# Mutational analysis of an antibody Fv against RNA polymerase sigma-70

The surface covered on the target, a sequence from bacterial RNA polymerase subunit sigma-70, was largely helical and rich in arginine and lysine. It combined a stretch near the amino terminus with a more distant segment in which basic side chains lay among polar residues and a tyrosine. The binder was an antibody Fv. All structures and changes in binding described here came from computation, and none was tested at the bench.

Target sequence: MPRSQYIREQKQRREEIRAYHDDQDHTWPETARHYGTTESNVKQLAYRARKERAREAEEAAKGPTLFDIDLDEVS

Starting design: VH: EVQLVQSGAEVKKPGESLRISCKGSGYSFTSDWISWVRQMPGKGLEWMGRIDPSDSDTNYSPSFQGHVTLSADKSISTAYLQWSSLKASDTAIYYCARPGDWLSIGFDSWGQGTLVTVSS VL: DIQMTQSPSSLSASVGDRVTITCRASQSVFYDLNWYQQKPGKAPKLLIYADFILQSGVPSRFSGRLSGTDFTLTISSLQPEDFATYYCQQTDFDPTTFGQGTKVEIK

Residues are numbered sequentially along each chain, and those without a heavy-chain or light-chain label belong to the target. Initially, the heavy chain lay along the helical face from Ser40 to Arg55, while the light chain shared part of that face and reached across to Arg3 and Tyr6. Each mutant was compared with the parent, the best design up to that point, and its mutations were carried forward only if it improved on that design.

## The Ser40 to Lys51 face and the neighbouring light-chain loops

The first mutant was heavy-chain p.Asp57Lys + p.Ser104Ile. The aspartate, in CDR-H2, had formed a salt bridge with Lys43, and the serine, in CDR-H3, had only grazed Arg48. The modelled interaction became far weaker, and no reliable binding orientation emerged. Repulsion between the new lysine and Lys43 was a plausible cause, although the bulkier isoleucine could have contributed.

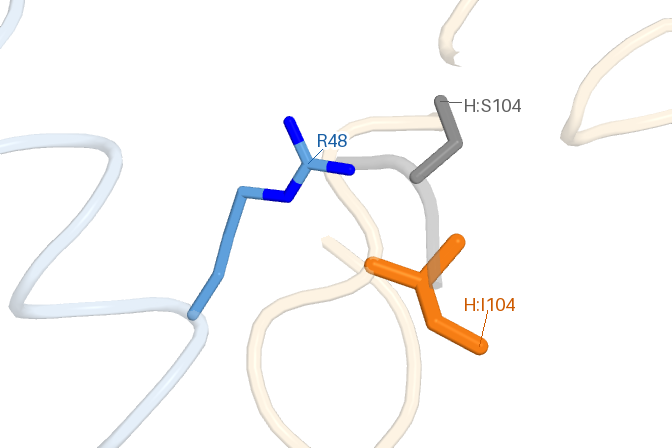
Heavy-chain p.Ser104Ile near Arg48, overlaid on the parent's pose, with the old side chain gray, the new one orange and the target blue. Here and below, any dashes link polar atoms that lie close in one sampled model; some don't hold up in repeat predictions, and the text doesn't count them.

Heavy-chain p.Asp32Trp + light-chain p.Asp92Gln replaced two aspartates. The first had hydrogen-bonded to Tyr47 and paired with Lys51; the second, in CDR-L3, had merely brushed Asn41 and Gln44. By the model, this mutant was more likely to bind, and it became the parent. The tryptophan found no stable partner, but the glutamine made a backbone hydrogen bond to Gln44, and light-chain Thr91 gained one to Arg48. These contacts pointed to CDR-L3, though this comparison could not separate the two mutations.

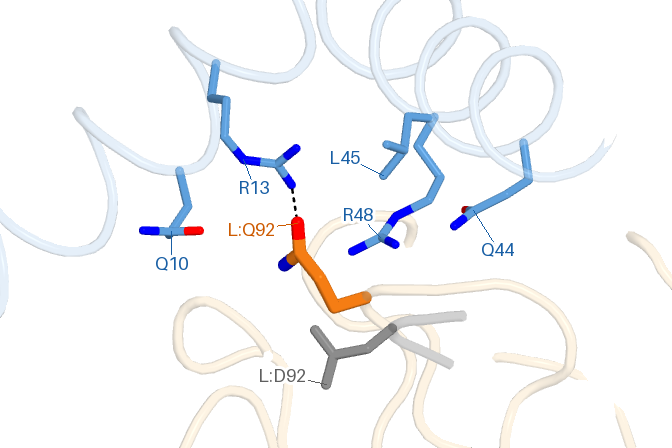
Light-chain p.Asp92Gln with Gln10, Arg13, Gln44, Leu45 and Arg48.

Next, heavy-chain p.Ser104Asp + light-chain p.Phe30Ile altered the serine beside Arg48 and a CDR-L1 phenylalanine whose backbone bonded to Gln10. Predicted binding weakened greatly, and the Fv could not be placed with confidence. An acid near an arginine might have seemed attractive, and the parent's contacts did not explain the loss.

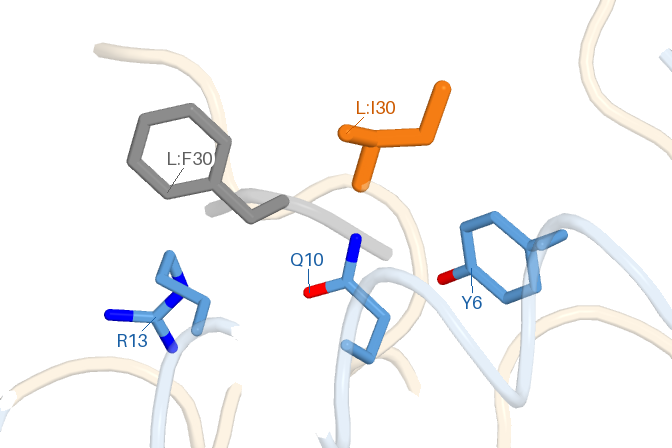
Light-chain p.Phe30Ile on the parent's pose, near Tyr6, Gln10 and Arg13.

Light-chain p.Asp94Thr changed a CDR-L3 aspartate that hydrogen-bonded to Ser40, lay against Ser40 and Gln44, and reached Asn41 through its backbone. The mutant was far less likely to bind, by the model, and had no well-defined pose. Threonine, neutral and branched close to the backbone, probably could not reproduce the carboxylate's interactions.

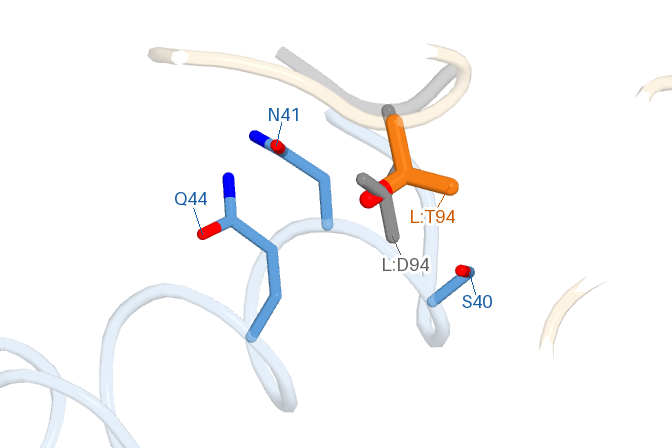
Light-chain p.Asp94Thr on the parent's pose, beside Ser40, Asn41 and Gln44.

Heavy-chain p.Arg50Asn shortened a CDR-H2 residue that, in this parent, made only glancing contact with Ser40 and Gln44. A much weaker modelled interaction followed, with no dependable pose. The arginine had hydrogen-bonded to Ser40 in the starting design, so its reach or charge may have mattered more than its sparse contacts suggested.

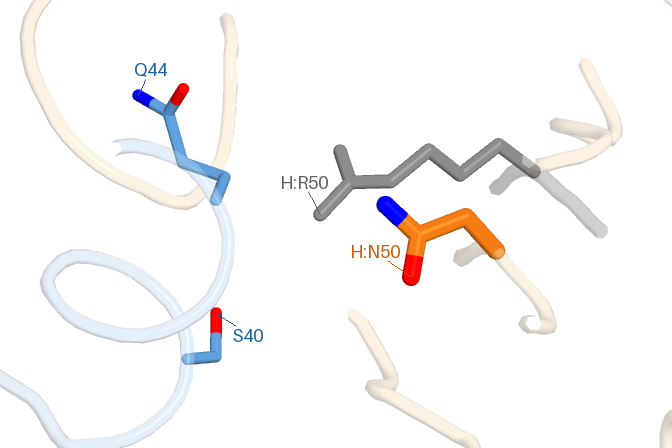
Heavy-chain p.Arg50Asn with Ser40 and Gln44.

In heavy-chain p.Asn59Leu + light-chain p.Phe30Asp, the replaced asparagine had hydrogen-bonded to Ser40, and the phenylalanine's backbone to Gln10. The model made binding far less likely and yielded no trustworthy complex. Leucine's side chain cannot form hydrogen bonds and aspartate offers no aromatic surface, so either mutation could have been responsible.

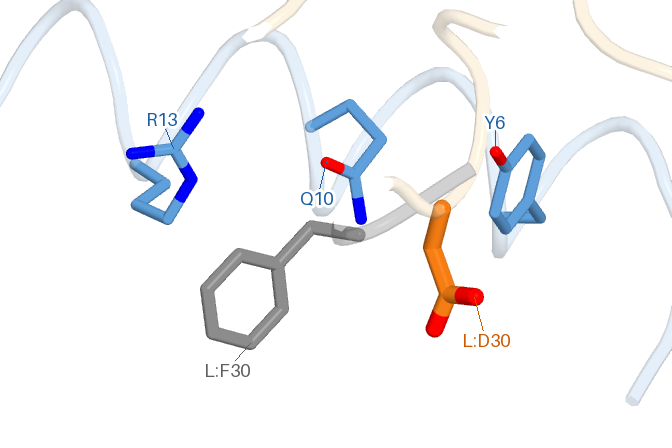
Light-chain p.Phe30Asp on the parent's pose, with Tyr6, Gln10 and Arg13.

Heavy-chain p.Trp32Asp restored the original CDR-H1 residue in place of a tryptophan with no lasting target contact. The modelled interaction grew stronger, and this mutant became the parent. The aspartate regained its bonds to Tyr47 and Lys51, and heavy-chain Pro99 again rested on Tyr47, although light-chain Thr91 lost its bond to Arg48. A small acid apparently suited this hydroxyl and amine better than a large ring did. Light-chain p.Asp92Gln, now the only difference from the start, could therefore be credited with the net gain.

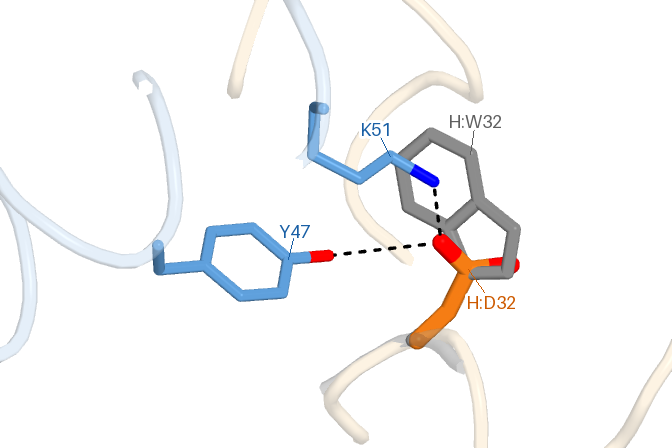
Heavy-chain p.Trp32Asp beside Tyr47 and Lys51, with the earlier binder overlaid on the mutant's pose.

Light-chain p.Asp94Leu replaced an aspartate that now hydrogen-bonded to both Ser40 and Gln44. Binding became much less likely in the model, and no convincing pose remained. Leucine resembles aspartate in shape but is nonpolar, which suggested that filling the space was insufficient.

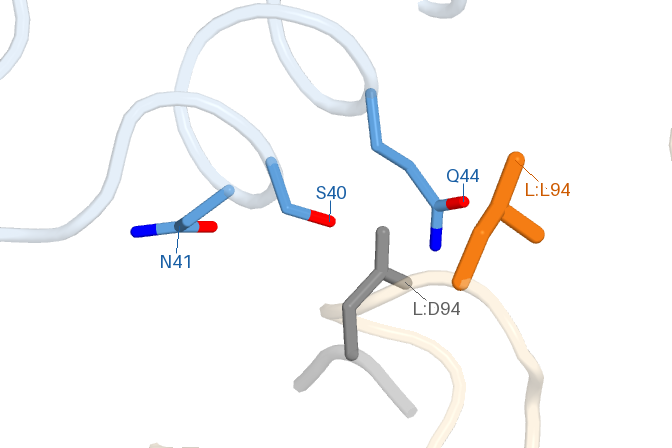
Light-chain p.Asp94Leu with Ser40, Asn41 and Gln44.

## CDR-H3, CDR-L2 and the surroundings of Lys51

Heavy-chain p.Trp102Pro + light-chain p.Phe52Asp removed two aromatic side chains, which had leaned on Arg55 and Arg3 respectively. The modelled interaction strengthened, and both mutations passed into the parent. The proline nestled against Arg48, Lys51 and Glu52, while the backbones of heavy-chain Pro99 and Gly100 bonded to Lys51. In CDR-L2, the new aspartate formed a salt bridge with Arg3, and light-chain Ala50 added a backbone bond to the same residue. Proline may have favoured a closer-fitting loop and aspartate supplied a complementary charge, but their shares were unresolved here.

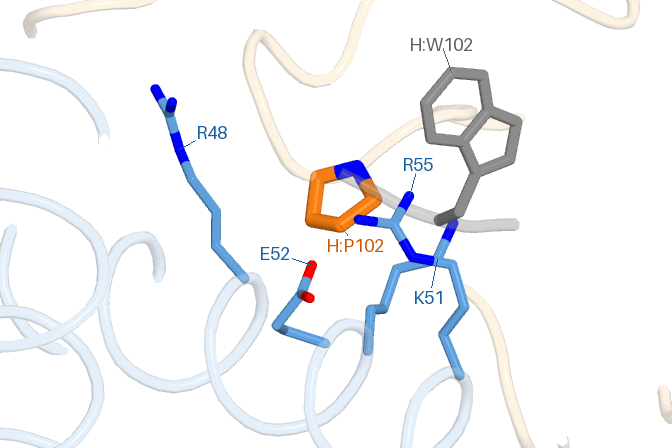
Heavy-chain p.Trp102Pro among Arg48, Lys51, Glu52 and Arg55, with the earlier binder overlaid on the mutant's pose.

Heavy-chain p.Leu103Ala + light-chain p.Asp52Glu trimmed a leucine whose backbone bonded to Arg48 and lengthened the acid paired with Arg3. Predicted binding was essentially unchanged, and the parent was kept. Both contacts survived and the glutamate also lay along Arg3, although light-chain Thr91 lost the bond to Arg48 that it had recovered in the parent. The tolerance seemed reasonable, since a backbone bond need not depend on the side chain and glutamate preserves the charge.

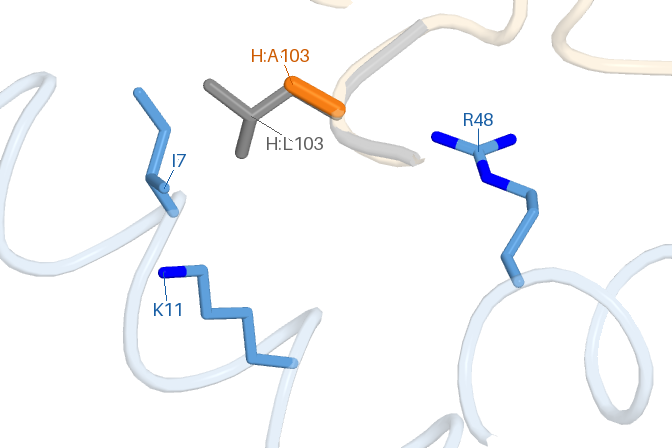
Heavy-chain p.Leu103Ala with Ile7, Lys11 and Arg48.

Heavy-chain p.Asp32Asn neutralised the partner of Tyr47 and Lys51. The mutant was about as likely to bind, by the model, and was not retained. Asparagine made only a hydrogen bond to Lys51, and the bonds from heavy-chain Pro99 and Gly100 to that lysine disappeared. A small polar residue thus appeared sufficient, even without a charge.

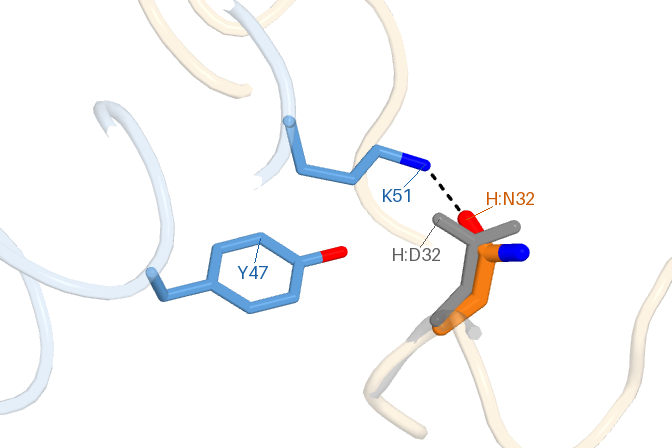
Heavy-chain p.Asp32Asn beside Tyr47 and Lys51.

## The Ser40 to Tyr47 patch

Light-chain p.Asp94His put an imidazole in place of the carboxylate bonded to Ser40 and Gln44. The modelled interaction became weaker. Histidine still touched Ser40 and kept the backbone bond to Asn41, but made neither side-chain hydrogen bond. Heavy-chain Arg50 also lost its bonds to Ser40, against which heavy-chain Asn59 now rested. The aspartate may therefore have helped to position that arginine as well as engaging the target directly.

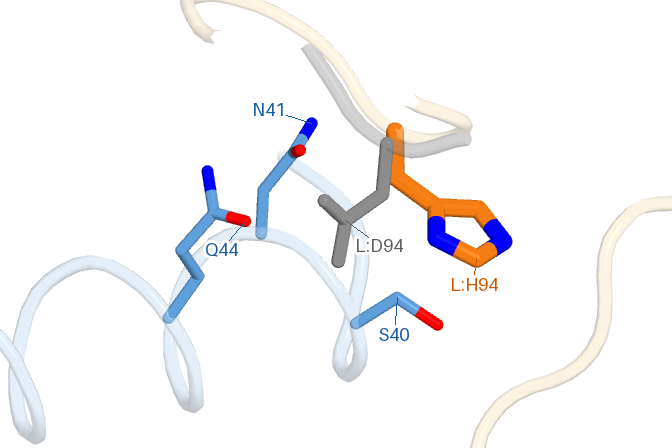
Light-chain p.Asp94His with Ser40, Asn41 and Gln44.

Heavy-chain p.Trp33Phe + p.Ile105Gly reduced two hydrophobic residues. The tryptophan had covered Lys43, Gln44 and Tyr47, with a backbone bond to the last, and the isoleucine had lain against Gln44 and Arg48. The modelled interaction held about level, leaving the parent in place. Phenylalanine contacted only Tyr47, and glycine scarcely reached Arg48. New contacts, including heavy-chain Asn59 against Ser40 and a backbone bond from light-chain Gln92 to Gln44, may have offset the losses.

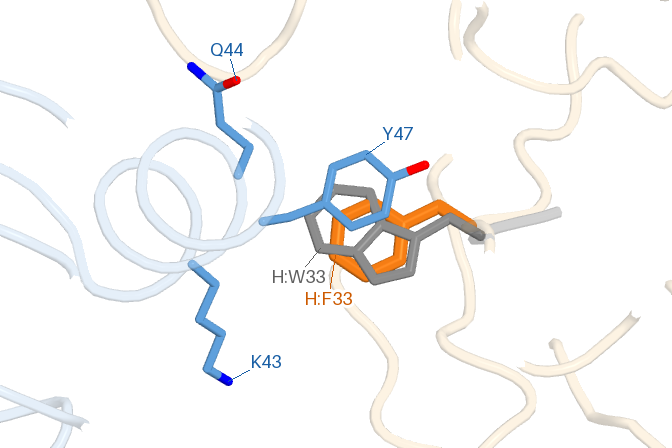
Heavy-chain p.Trp33Phe with Lys43, Gln44 and Tyr47.

Heavy-chain p.Asp57Ser + light-chain p.Asp94Trp exchanged the acid paired with Lys43 and the one bonded to Ser40 and Gln44. By the model, this mutant was far less likely to bind. Serine had no persistent contact, and tryptophan pressed against Ser40 and Gln44 without hydrogen-bonding to them. Heavy-chain Arg50 again lost its bonds to Ser40, and heavy-chain Trp33 came away from Lys43. Disturbing two neighbouring polar sites probably accounted for the size of the loss.

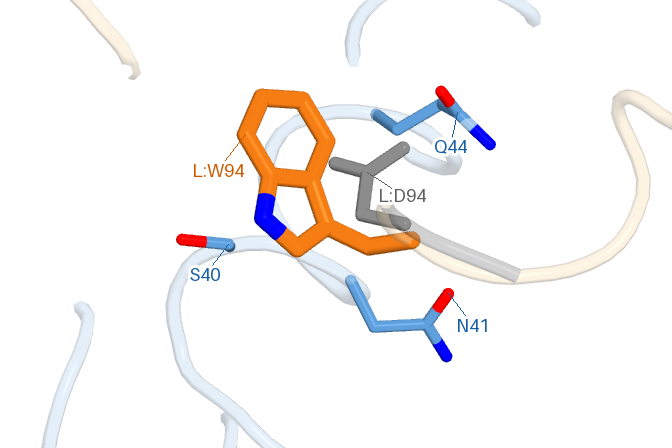
Light-chain p.Asp94Trp with Ser40, Asn41 and Gln44.

## The light-chain loops and the Tyr47 to Arg55 flank

Heavy-chain p.Asp101Leu + light-chain p.Tyr31Trp changed a CDR-H3 aspartate salt-bridged to Arg55 and a CDR-L1 tyrosine resting on Arg3 and Tyr6. The result was a weaker modelled interaction. Tryptophan preserved the tyrosine's contacts, whereas leucine found no stable partner. Heavy-chain Pro99 and Gly100 lost their bonds to Lys51, though the proline gained one to Tyr47. The missing salt bridge seemed the likelier cause, but neither mutation was examined alone.

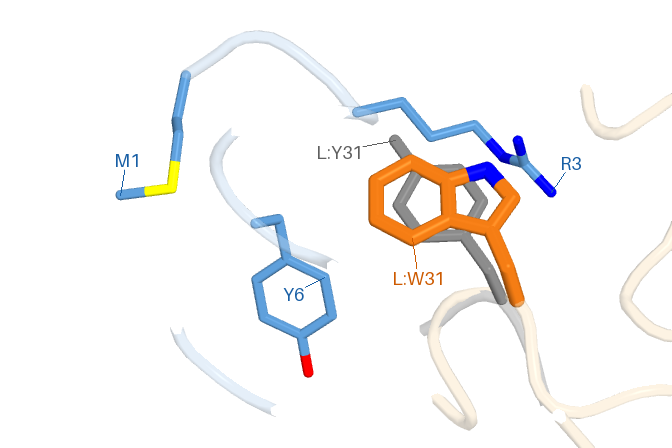
Light-chain p.Tyr31Trp with Met1, Arg3 and Tyr6.

Light-chain p.Phe30Gly + p.Asp52Phe removed a ring that now lay against Tyr6 and returned the acidic partner of Arg3 to phenylalanine. The computed likelihood of binding hardly moved, and the parent stood. Glycine only skimmed Tyr6, while the restored ring contacted Arg3 and Ile7, perhaps compensating for the lost salt bridge and backbone bonds to Arg3 and Lys51. This hinted, without proof, that heavy-chain Pro102 had contributed more than light-chain Asp52 to their joint gain.

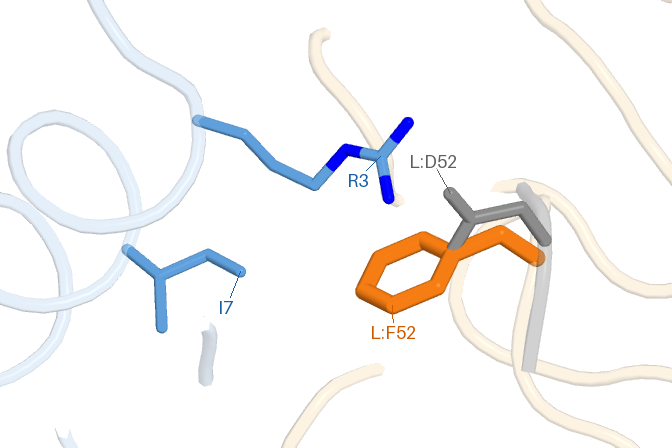
Light-chain p.Asp52Phe beside Arg3 and Ile7.

Heavy-chain p.Ser31Ile + light-chain p.Asp94Tyr altered a serine at the fringe of Tyr47 and the aspartate bonded to Ser40 and Gln44. Binding was less likely, according to the model. Isoleucine remained peripheral. Tyrosine lay against Ser40 and Asn41 and kept the backbone bond, but lacked the aspartate's side-chain bonds. Heavy-chain Arg50 lost its bonds to Ser40, heavy-chain Pro102 left Arg48, and heavy-chain Arg98 approached the like-charged Lys51. The recurring disruption at Ser40 suggested that the light-chain mutation was mainly responsible.

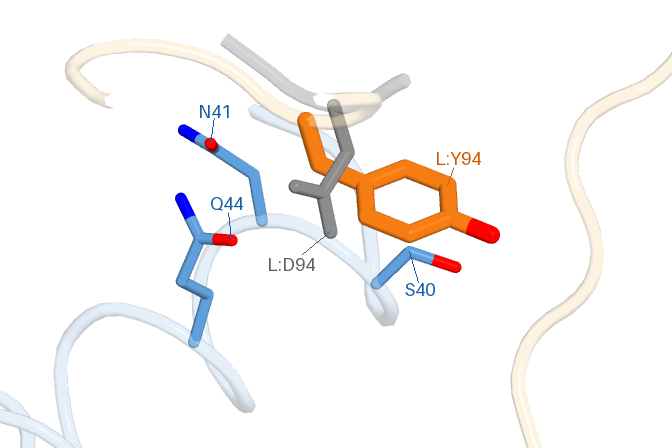
Light-chain p.Asp94Tyr with Ser40, Asn41 and Gln44.

Light-chain p.Tyr31Phe removed the hydroxyl from the ring contacting Arg3 and Tyr6. The modelled interaction was much the same, and the mutation was not adopted. Phenylalanine kept both contacts, implying that the ring mattered more than its hydroxyl. Elsewhere, Lys51 exchanged its bonds to the backbones of heavy-chain Pro99 and Gly100 for one to that of heavy-chain Ser31.

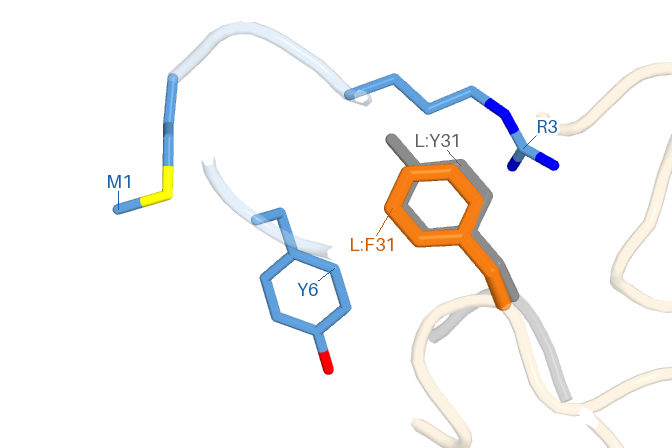
Light-chain p.Tyr31Phe with Met1, Arg3 and Tyr6.

## The interface as a whole

The best design carried heavy-chain p.Trp102Pro + light-chain p.Phe52Asp + light-chain p.Asp92Gln. Its interface was confidently predicted, and its modelled interaction was far stronger than that of the starting design.

Final design: VH: EVQLVQSGAEVKKPGESLRISCKGSGYSFTSDWISWVRQMPGKGLEWMGRIDPSDSDTNYSPSFQGHVTLSADKSISTAYLQWSSLKASDTAIYYCARPGDPLSIGFDSWGQGTLVTVSS VL: DIQMTQSPSSLSASVGDRVTITCRASQSVFYDLNWYQQKPGKAPKLLIYADDILQSGVPSRFSGRLSGTDFTLTISSLQPEDFATYYCQQTQFDPTTFGQGTKVEIK

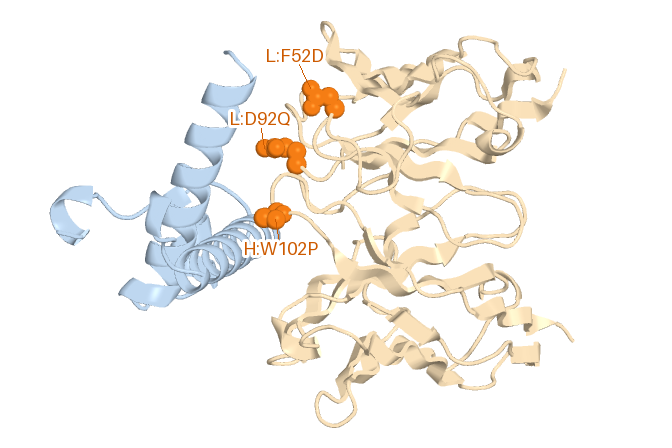
The final complex, with the target pale blue, the binder pale orange and the side chains that differ from the start as orange spheres.

The predictions favoured, most consistently, a polar arrangement around Ser40, Asn41 and Gln44, built from light-chain Asp94 and heavy-chain Arg50, with glutamine preferred to aspartate at light-chain position 92. Every mutant lacking light-chain Asp94 fared worse, whether the replacement was small, aliphatic or aromatic. Along the basic face, the favoured design paired heavy-chain Asp57 with Lys43 and heavy-chain Asp101 with Arg55, and fitted heavy-chain Pro102 against the helix, although the evidence for these came from double mutants. Light-chain Asp32 paired with Arg48 but was never varied.

Other sites were more permissive in the model. Heavy-chain position 32 accepted aspartate or asparagine, and light-chain position 31 tyrosine or phenylalanine. Within double mutants, light-chain position 52 took either acid or phenylalanine, and heavy-chain positions 33, 103 and 105 tolerated smaller residues. The predictions argued against tryptophan at heavy-chain position 32, shortening heavy-chain Arg50 to asparagine, removing the acids facing Lys43 and Arg55, and trading the hydrogen bonds around Ser40 for hydrophobic bulk.